# Mutations in a nanobody against a PqqD family protein

A helical glycine, with no side chain to cover its backbone, was the most distinctive residue of the site on the target, a PqqD family protein from Eubacteriales. All structures and effects described here were predicted rather than measured, and real binding may differ.

Target sequence: MEYRVNPNAVYVEVCDEYLLVAVGEARGRLPQLRKLSESGAFIWRELEKGLASESIICAVMQEYEVSCDEAQSGFAAFVSTLMKEGYITESE

Starting nanobody: QVQLQESGGGLVQPGGSLTLSCAASGYTFSAYGMGWFRQAPGKENEGVAAIRAVSGSTTYADSVKGRFTISRDNAKDTVYLRMNSLKPEDTAIYYCASDFFGTMRSADYEYWGQGTQVTVSS

Predicted structure:
Amino acid sequence: MEYRVNPNAVYVEVCDEYLLVAVGEARGRLPQLRKLSESGAFIWRELEKGLASESIICAVMQEYEVSCDEAQSGFAAFVSTLMKEGYITESE
Amino acid sequence: QVQLQESGGGLVQPGGSLTLSCAASGYTFSAYGMGWFRQAPGKENEGVAAIRAVSGSTTYADSVKGRFTISRDNAKDTVYLRMNSLKPEDTAIYYCASDFFGTMRSADYEYWGQGTQVTVSS
């Protein structure tokens, strides 16, 4: 399963915070700002690169020194949450 | 809509015990790691204990090893911190937090509780 970030949710780092900023057509549909944790920002950035889910899971395993099952679970939880909020969609 | 609510803080004598609870709602609790953090007056927020979602593996700050135990109950969407042999140095506001991996780094945590005060004093 491949995922795509909403092109109208712009990632910015400001004053040690990781934020998604709603621009363009997302204004009024998404919150103006959505804060991410460092781990959430890490996954978001990998998705922005267009990497396949398997590649992102490997990057999570290395960055956080977690097992494959833990990385898969964390990636799935992030994607599920942000899909429900409108920040991520499934893609072909 | 994610909510974390701590309880169980209070005043206790040195050598005493307390158990903190953190009730979670608004998300799939079992998919997330949990951590306890504390902030004493004039000090930085520090990681106390963390527990991973899948493995259940726990990590502790050196200052609390052997005295504190983190545990979770996925059926009740609750994480606990059992604190034994409390010392005046343990006085702080204790926060529960939730994120995907259950690390000891506060910056990795997206969701935070309001905090509960623990005071260890004669």

Numbering runs sequentially along each chain, without an antibody scheme. The binder's CDR3 initially lay across that glycine, Gly74, and the target's polar Ser37–Glu38–Ser39 segment, while CDR2 met target Glu70 and CDR1 reached target Ala77 and Thr81. Each design was made from, and compared with, the best so far, called the incumbent.

(1) With D108E in CDR3, the nanobody ended up a weaker predicted binder. Asp108 had made a backbone hydrogen bond to target Ser39 while lying near the like charge of target Glu38. The longer glutamate kept that charge, but it could not be placed reliably, leaving the cause uncertain.

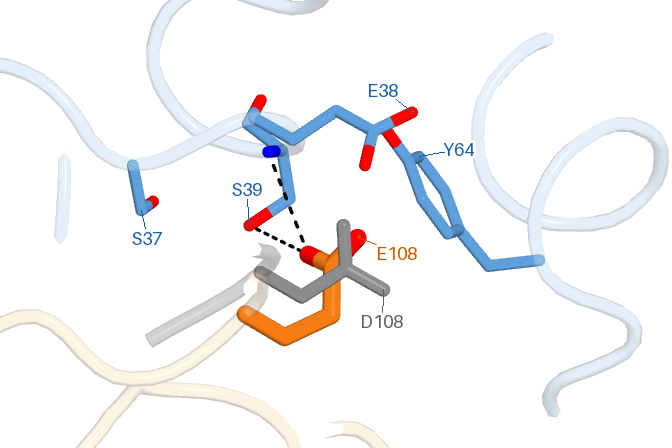
D108E near target Glu38 and Ser39, with the old side chain gray, the new one orange and target residues blue. Only one of the repeated predictions is pictured each time, with dashes for its possible hydrogen bonds; some don't hold up in repeat predictions, and the text doesn't count them.

(2) Applied to the starting design, F100Y/F101I favored predicted binding and gave a new incumbent. In CDR3, Tyr100 kept the phenylalanine's contacts with target Gly74, Ala77 and Phe78 and added Gly40. The smaller Ile101 retained target Tyr64 but lost Ser39, Val60 and Gly74, while binder Thr103 and Asp108 gained contacts with that tyrosine. Neither mutation could be credited alone.

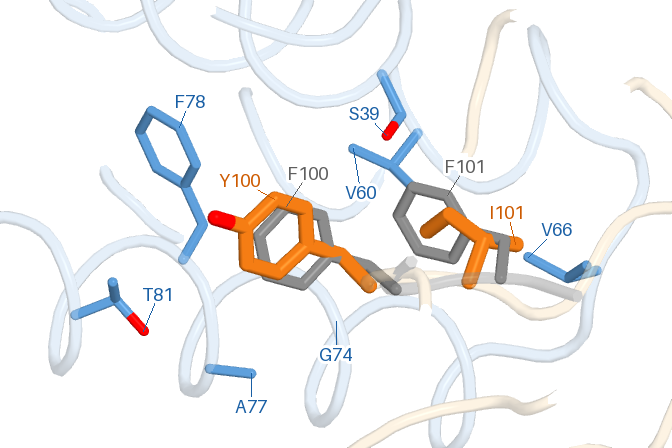
F100Y/F101I with target Val60, Gly74, Ala77 and Phe78.

(3) In the Y100R/I101L variant, the modelled interaction was greatly weakened, and no dependable pose emerged. Tyr100 had covered an uncharged patch around the target's two glycines, which probably suited a flat ring better than a flexible, charged arginine. Reshaping the side chain against target Tyr64 may also have contributed.

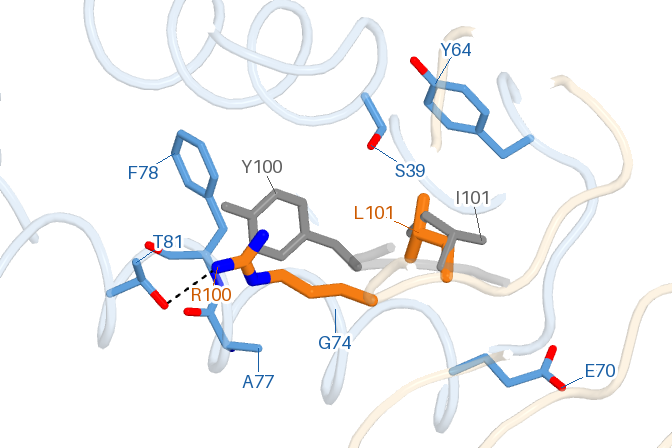
Y100R/I101L with target Tyr64, Gly74 and Phe78.

(4) Judged against the incumbent, R52N/I101R conferred greatly diminished predicted binding. Arg52 in CDR2 had rested against target Glu70, and Ile101 against target Tyr64. Neither replacement could be positioned with confidence. Putting a charge into the hydrophobic contact at 101 was a plausible cause, although it was not tested separately.

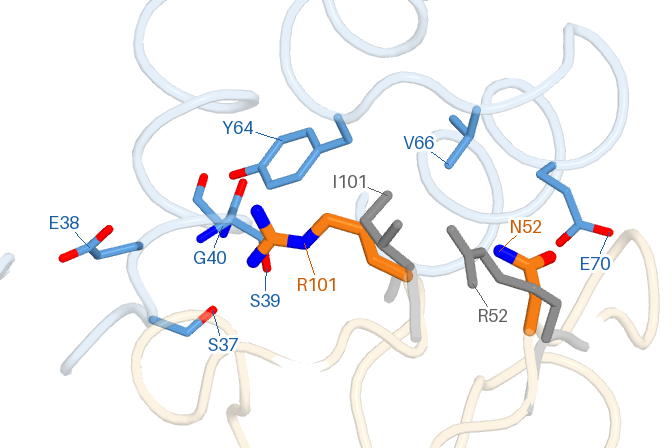
R52N/I101R laid onto the earlier design's pose, with target Ser39, Tyr64 and Glu70.

(5) The predicted binding of A31Y/A107S was judged about equivalent, and the incumbent stayed. In CDR1, Tyr31 turned marginal contacts into packing against target Ala77 and a backbone hydrogen bond to Ser73. In CDR3, Ser107 added a hydrogen bond to target Glu38. Binder Asp99, however, lost its bond to target Ser39, possibly offsetting these gains.

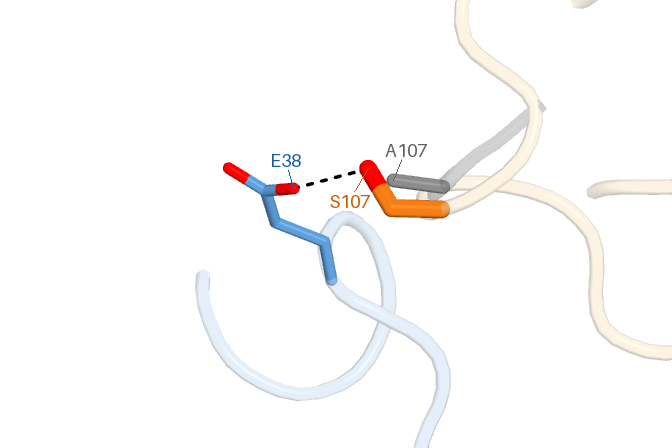
A107S beside target Glu38.

(6) R52A produced essentially unaltered predicted binding and was not adopted. Alanine only grazed target Glu70, where arginine had packed, but binder Val54 gained packing and a backbone hydrogen bond there. The long, basic side chain therefore seemed dispensable, even opposite an acid.

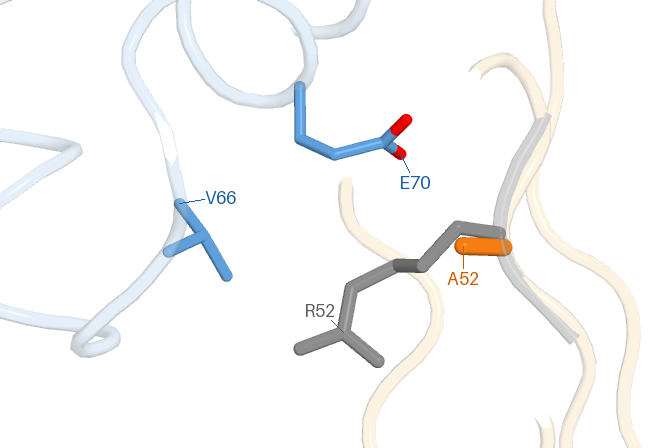
R52A with target Val66 and Glu70.

(7) With V54Y/Y100H, the nanobody ended up a far weaker predicted binder, without a trustworthy pose. Val54 in CDR2 had only skirted target Asp69, Glu70 and Ser73. The smaller, more polar histidine may have covered the target's Gly74 patch less well than Tyr100, though added bulk at 54 could also have been responsible.

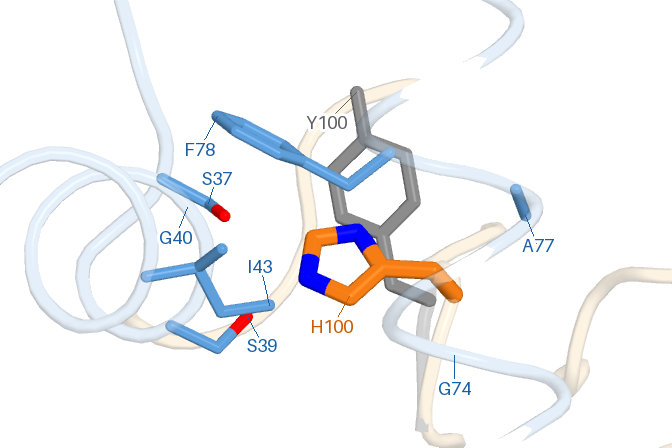
Y100H with target Gly40, Gly74, Ala77 and Phe78.

(8) Applied to the incumbent, V54R/R105I disfavored computed binding. Arg54 made firmer contact with target Ser73 than valine had. In CDR3, Ile105 gave up the arginine's salt bridge to target Glu38 and found no lasting partner. Losing that charge pair was a likely cost, as were lost hydrogen bonds to target Ser39 and Tyr64.

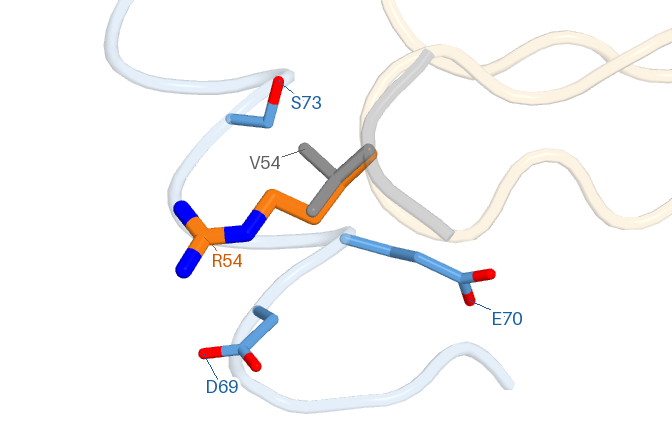
V54R with target Asp69, Glu70 and Ser73.

(9) The R52F/I101F variant was judged about equal to the incumbent in predicted binding and was set aside. Phe52 kept contact with target Glu70 and added Val66, while Phe101 reached beyond target Tyr64 to Ser39, Ile43, Val60 and Gly74. The contacts did not explain why this broader packing brought no benefit.

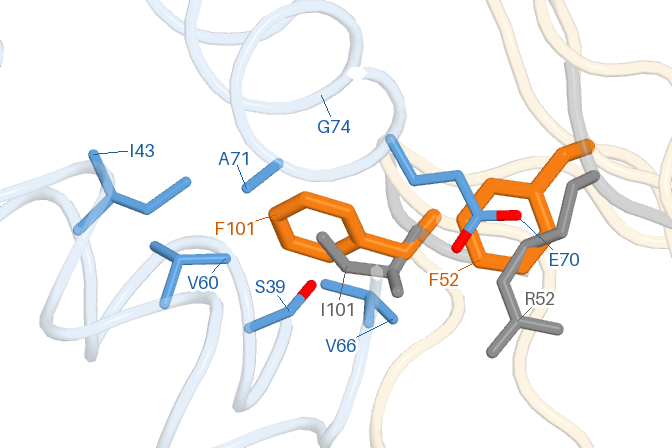
R52F/I101F with target Ile43, Val60, Val66 and Glu70.

(10) D99E/Y100G produced much weaker predicted binding, and the model could not settle on a pose. Glycine removed the entire ring that had covered the target's Gly74 patch, and glutamate lengthened a CDR3 side chain that had hydrogen-bonded to target Ser39. Either change could have unseated the loop.

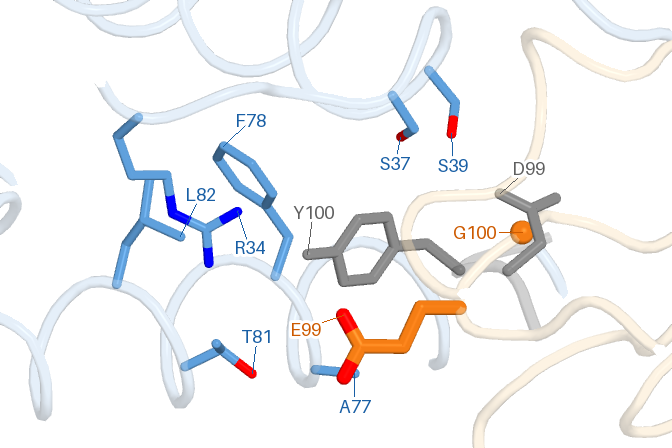
D99E/Y100G with target Ser37, Ser39, Ala77 and Phe78.

(11) With A107P/Y109E in CDR3, the nanobody ended up a stronger predicted binder and became the incumbent. Pro107 gave up the alanine's packing and backbone hydrogen bond with target Glu38, while position 109 still only brushed target Ser37. Binder Asp99 gained a bond to that serine, and binder Asp108 no longer lay near the charge of Glu38. Proline may have reshaped the loop and eased repulsion, but it was not tested alone.

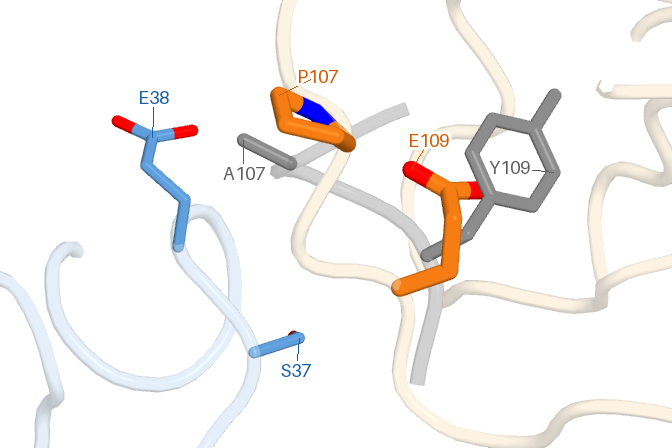
A107P/Y109E with target Ser37 and Glu38.

(12) In the D99S variant, the predicted interaction was severely weakened, and no reliable pose remained. Asp99 had hydrogen-bonded to both Ser37 and Ser39 of the target. This single mutation suggested that a short, neutral hydroxyl could not replace a carboxylate able to accept bonds from two serines at once.

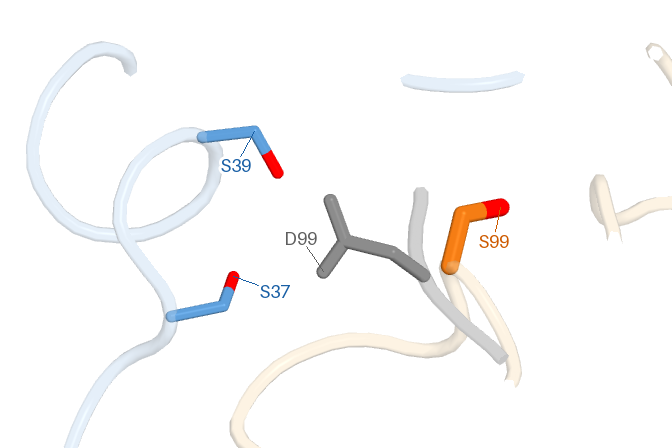
D99S laid onto the earlier design's pose, with target Ser37 and Ser39.

(13) Judged against the incumbent, R52A/D108N conferred improved predicted binding, and both mutations were carried forward. Ala52 again gave up most of the arginine's contact with target Glu70. Asn108 lost the aspartate's salt bridge to target Lys35 but kept the backbone bond to target Glu38, and packed against that residue and Tyr18. Since R52A had been neutral in an earlier background, removing the charge at 108 was the likelier, though unproven, cause.

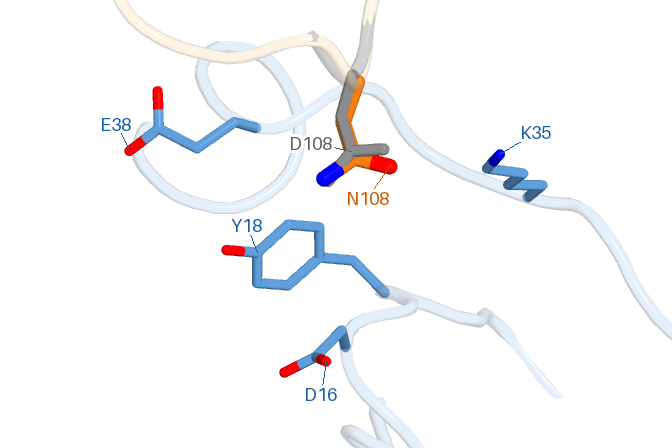
D108N with target Asp16, Tyr18, Lys35 and Glu38.

(14) The predicted binding of E109Y, which restored the original tyrosine, was judged better, making this design the incumbent. Both residues made only glancing contact with target Ser37, although binder Asn108 now packed against it. The benefit may have been indirect, through loop shape or reduced negative charge. It also suggested that Y109E had not driven the gain in design 11.

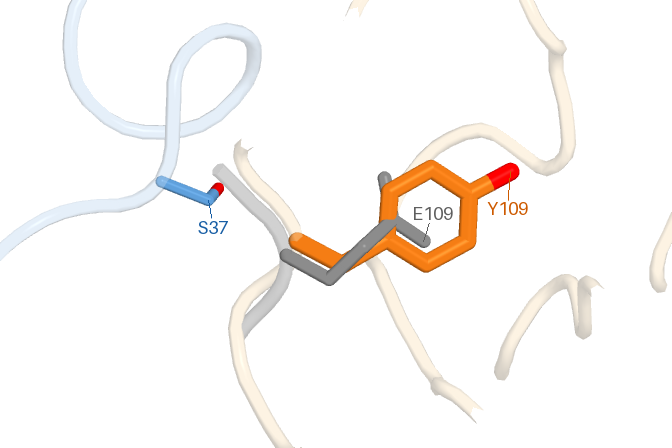
E109Y beside target Ser37.

(15) I101V produced weaker predicted binding. Valine retained the isoleucine's contacts with target Ser39 and Tyr64 but, being one carbon smaller, no longer reached Val60. The position appeared to need enough hydrophobic length to span this part of the target.

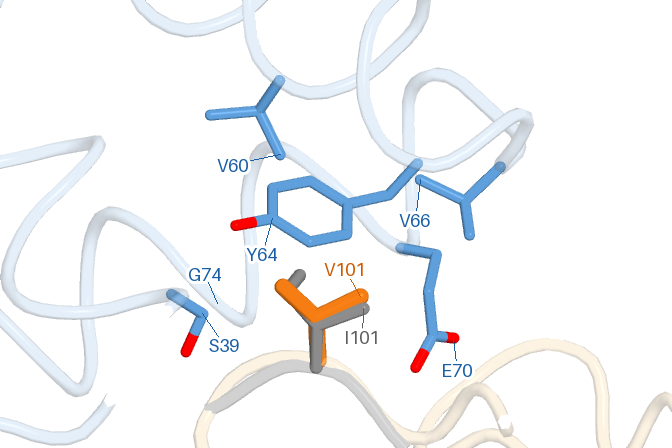
I101V with target Ser39, Val60 and Tyr64.

(16) Applied to the incumbent, I101F/N108D strongly disfavored modelled binding. Phe101 added contacts with target Ile43 and Gly74, but Asp108 lost the packing against target Tyr18 and brought a like charge back beside Glu38. Binder Asp99 also lost both bonds to the target serines. Repulsion was a plausible cause, consistent with design 13, although the larger ring may have displaced the loop too.

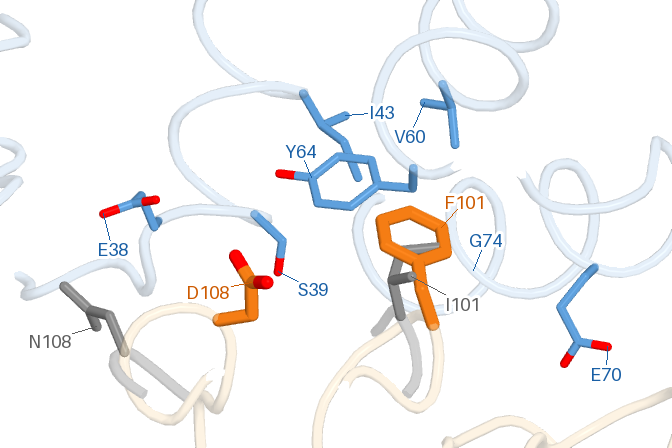
I101F/N108D with target Glu38, Ser39, Ile43 and Tyr64.

(17) In the Y100A/E110T variant, the predicted interaction was greatly weakened. Ala100 kept target Gly74 but lost Gly40, Ala77 and Phe78. In the same loop, Thr110 exchanged the glutamate's salt bridge to target Arg34 for a hydrogen bond to Ser37, and binder Arg105 lost its bridge to target Glu38. The costs of lost packing and lost charge pairs could not be separated.

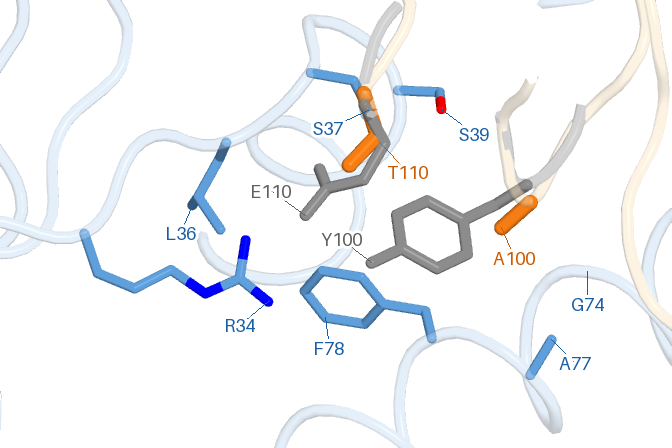
Y100A/E110T with target Arg34, Ser37, Gly74 and Phe78.

Design 14 was the best overall. It carried R52A/F100Y/F101I/A107P/D108N, had a confidently modelled interface and was predicted to bind far better than the starting nanobody.

Final sequence: QVQLQESGGGLVQPGGSLTLSCAASGYTFSAYGMGWFRQAPGKENEGVAAIAAVSGSTTYADSVKGRFTISRDNAKDTVYLRMNSLKPEDTAIYYCASDYIGTMRSPNYEYWGQGTQVTVSS

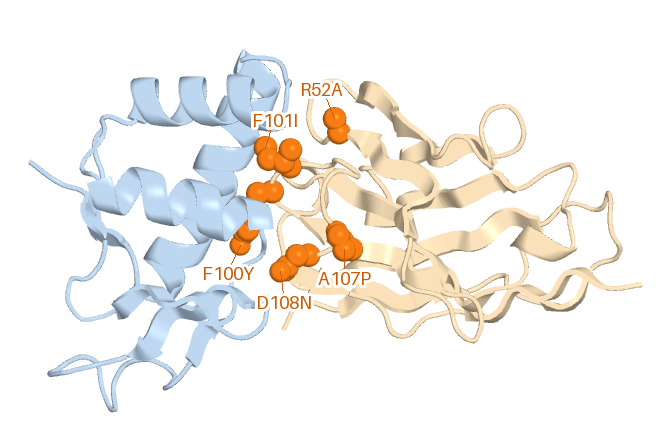
The whole final complex, with the target pale blue, the binder pale orange and side chains that differ from the start as orange spheres.

The predictions favored an interface carried by CDR3, with a hydrophobic center. Binder position 100 suited a large aromatic ring over target Gly40, Gly74, Ala77 and Phe78. Every design with arginine, histidine, glycine or alanine there fared far worse, though each had a second mutation. At 101, isoleucine reached target Val60 and Tyr64, whereas valine fell short and phenylalanine added contacts without an evident advantage.

Around this center, the predictions favored aspartate at 99 to bridge target Ser37 and Ser39, and neutral asparagine at 108 beside target Glu38, flanked by Pro107 and Tyr109. The best design also kept binder Arg105 paired with target Glu38 and Glu63, and binder Glu110 with target Arg34. CDR2 could meet target Glu70 through backbone hydrogen bonds and small side chains, without arginine at 52. The changes to avoid, according to the predictions, were shortening the side chain at 99 or 101, placing an acid at 109 and, less directly shown, keeping an acid at 108, putting a charge at 101 or giving up the large ring at 100.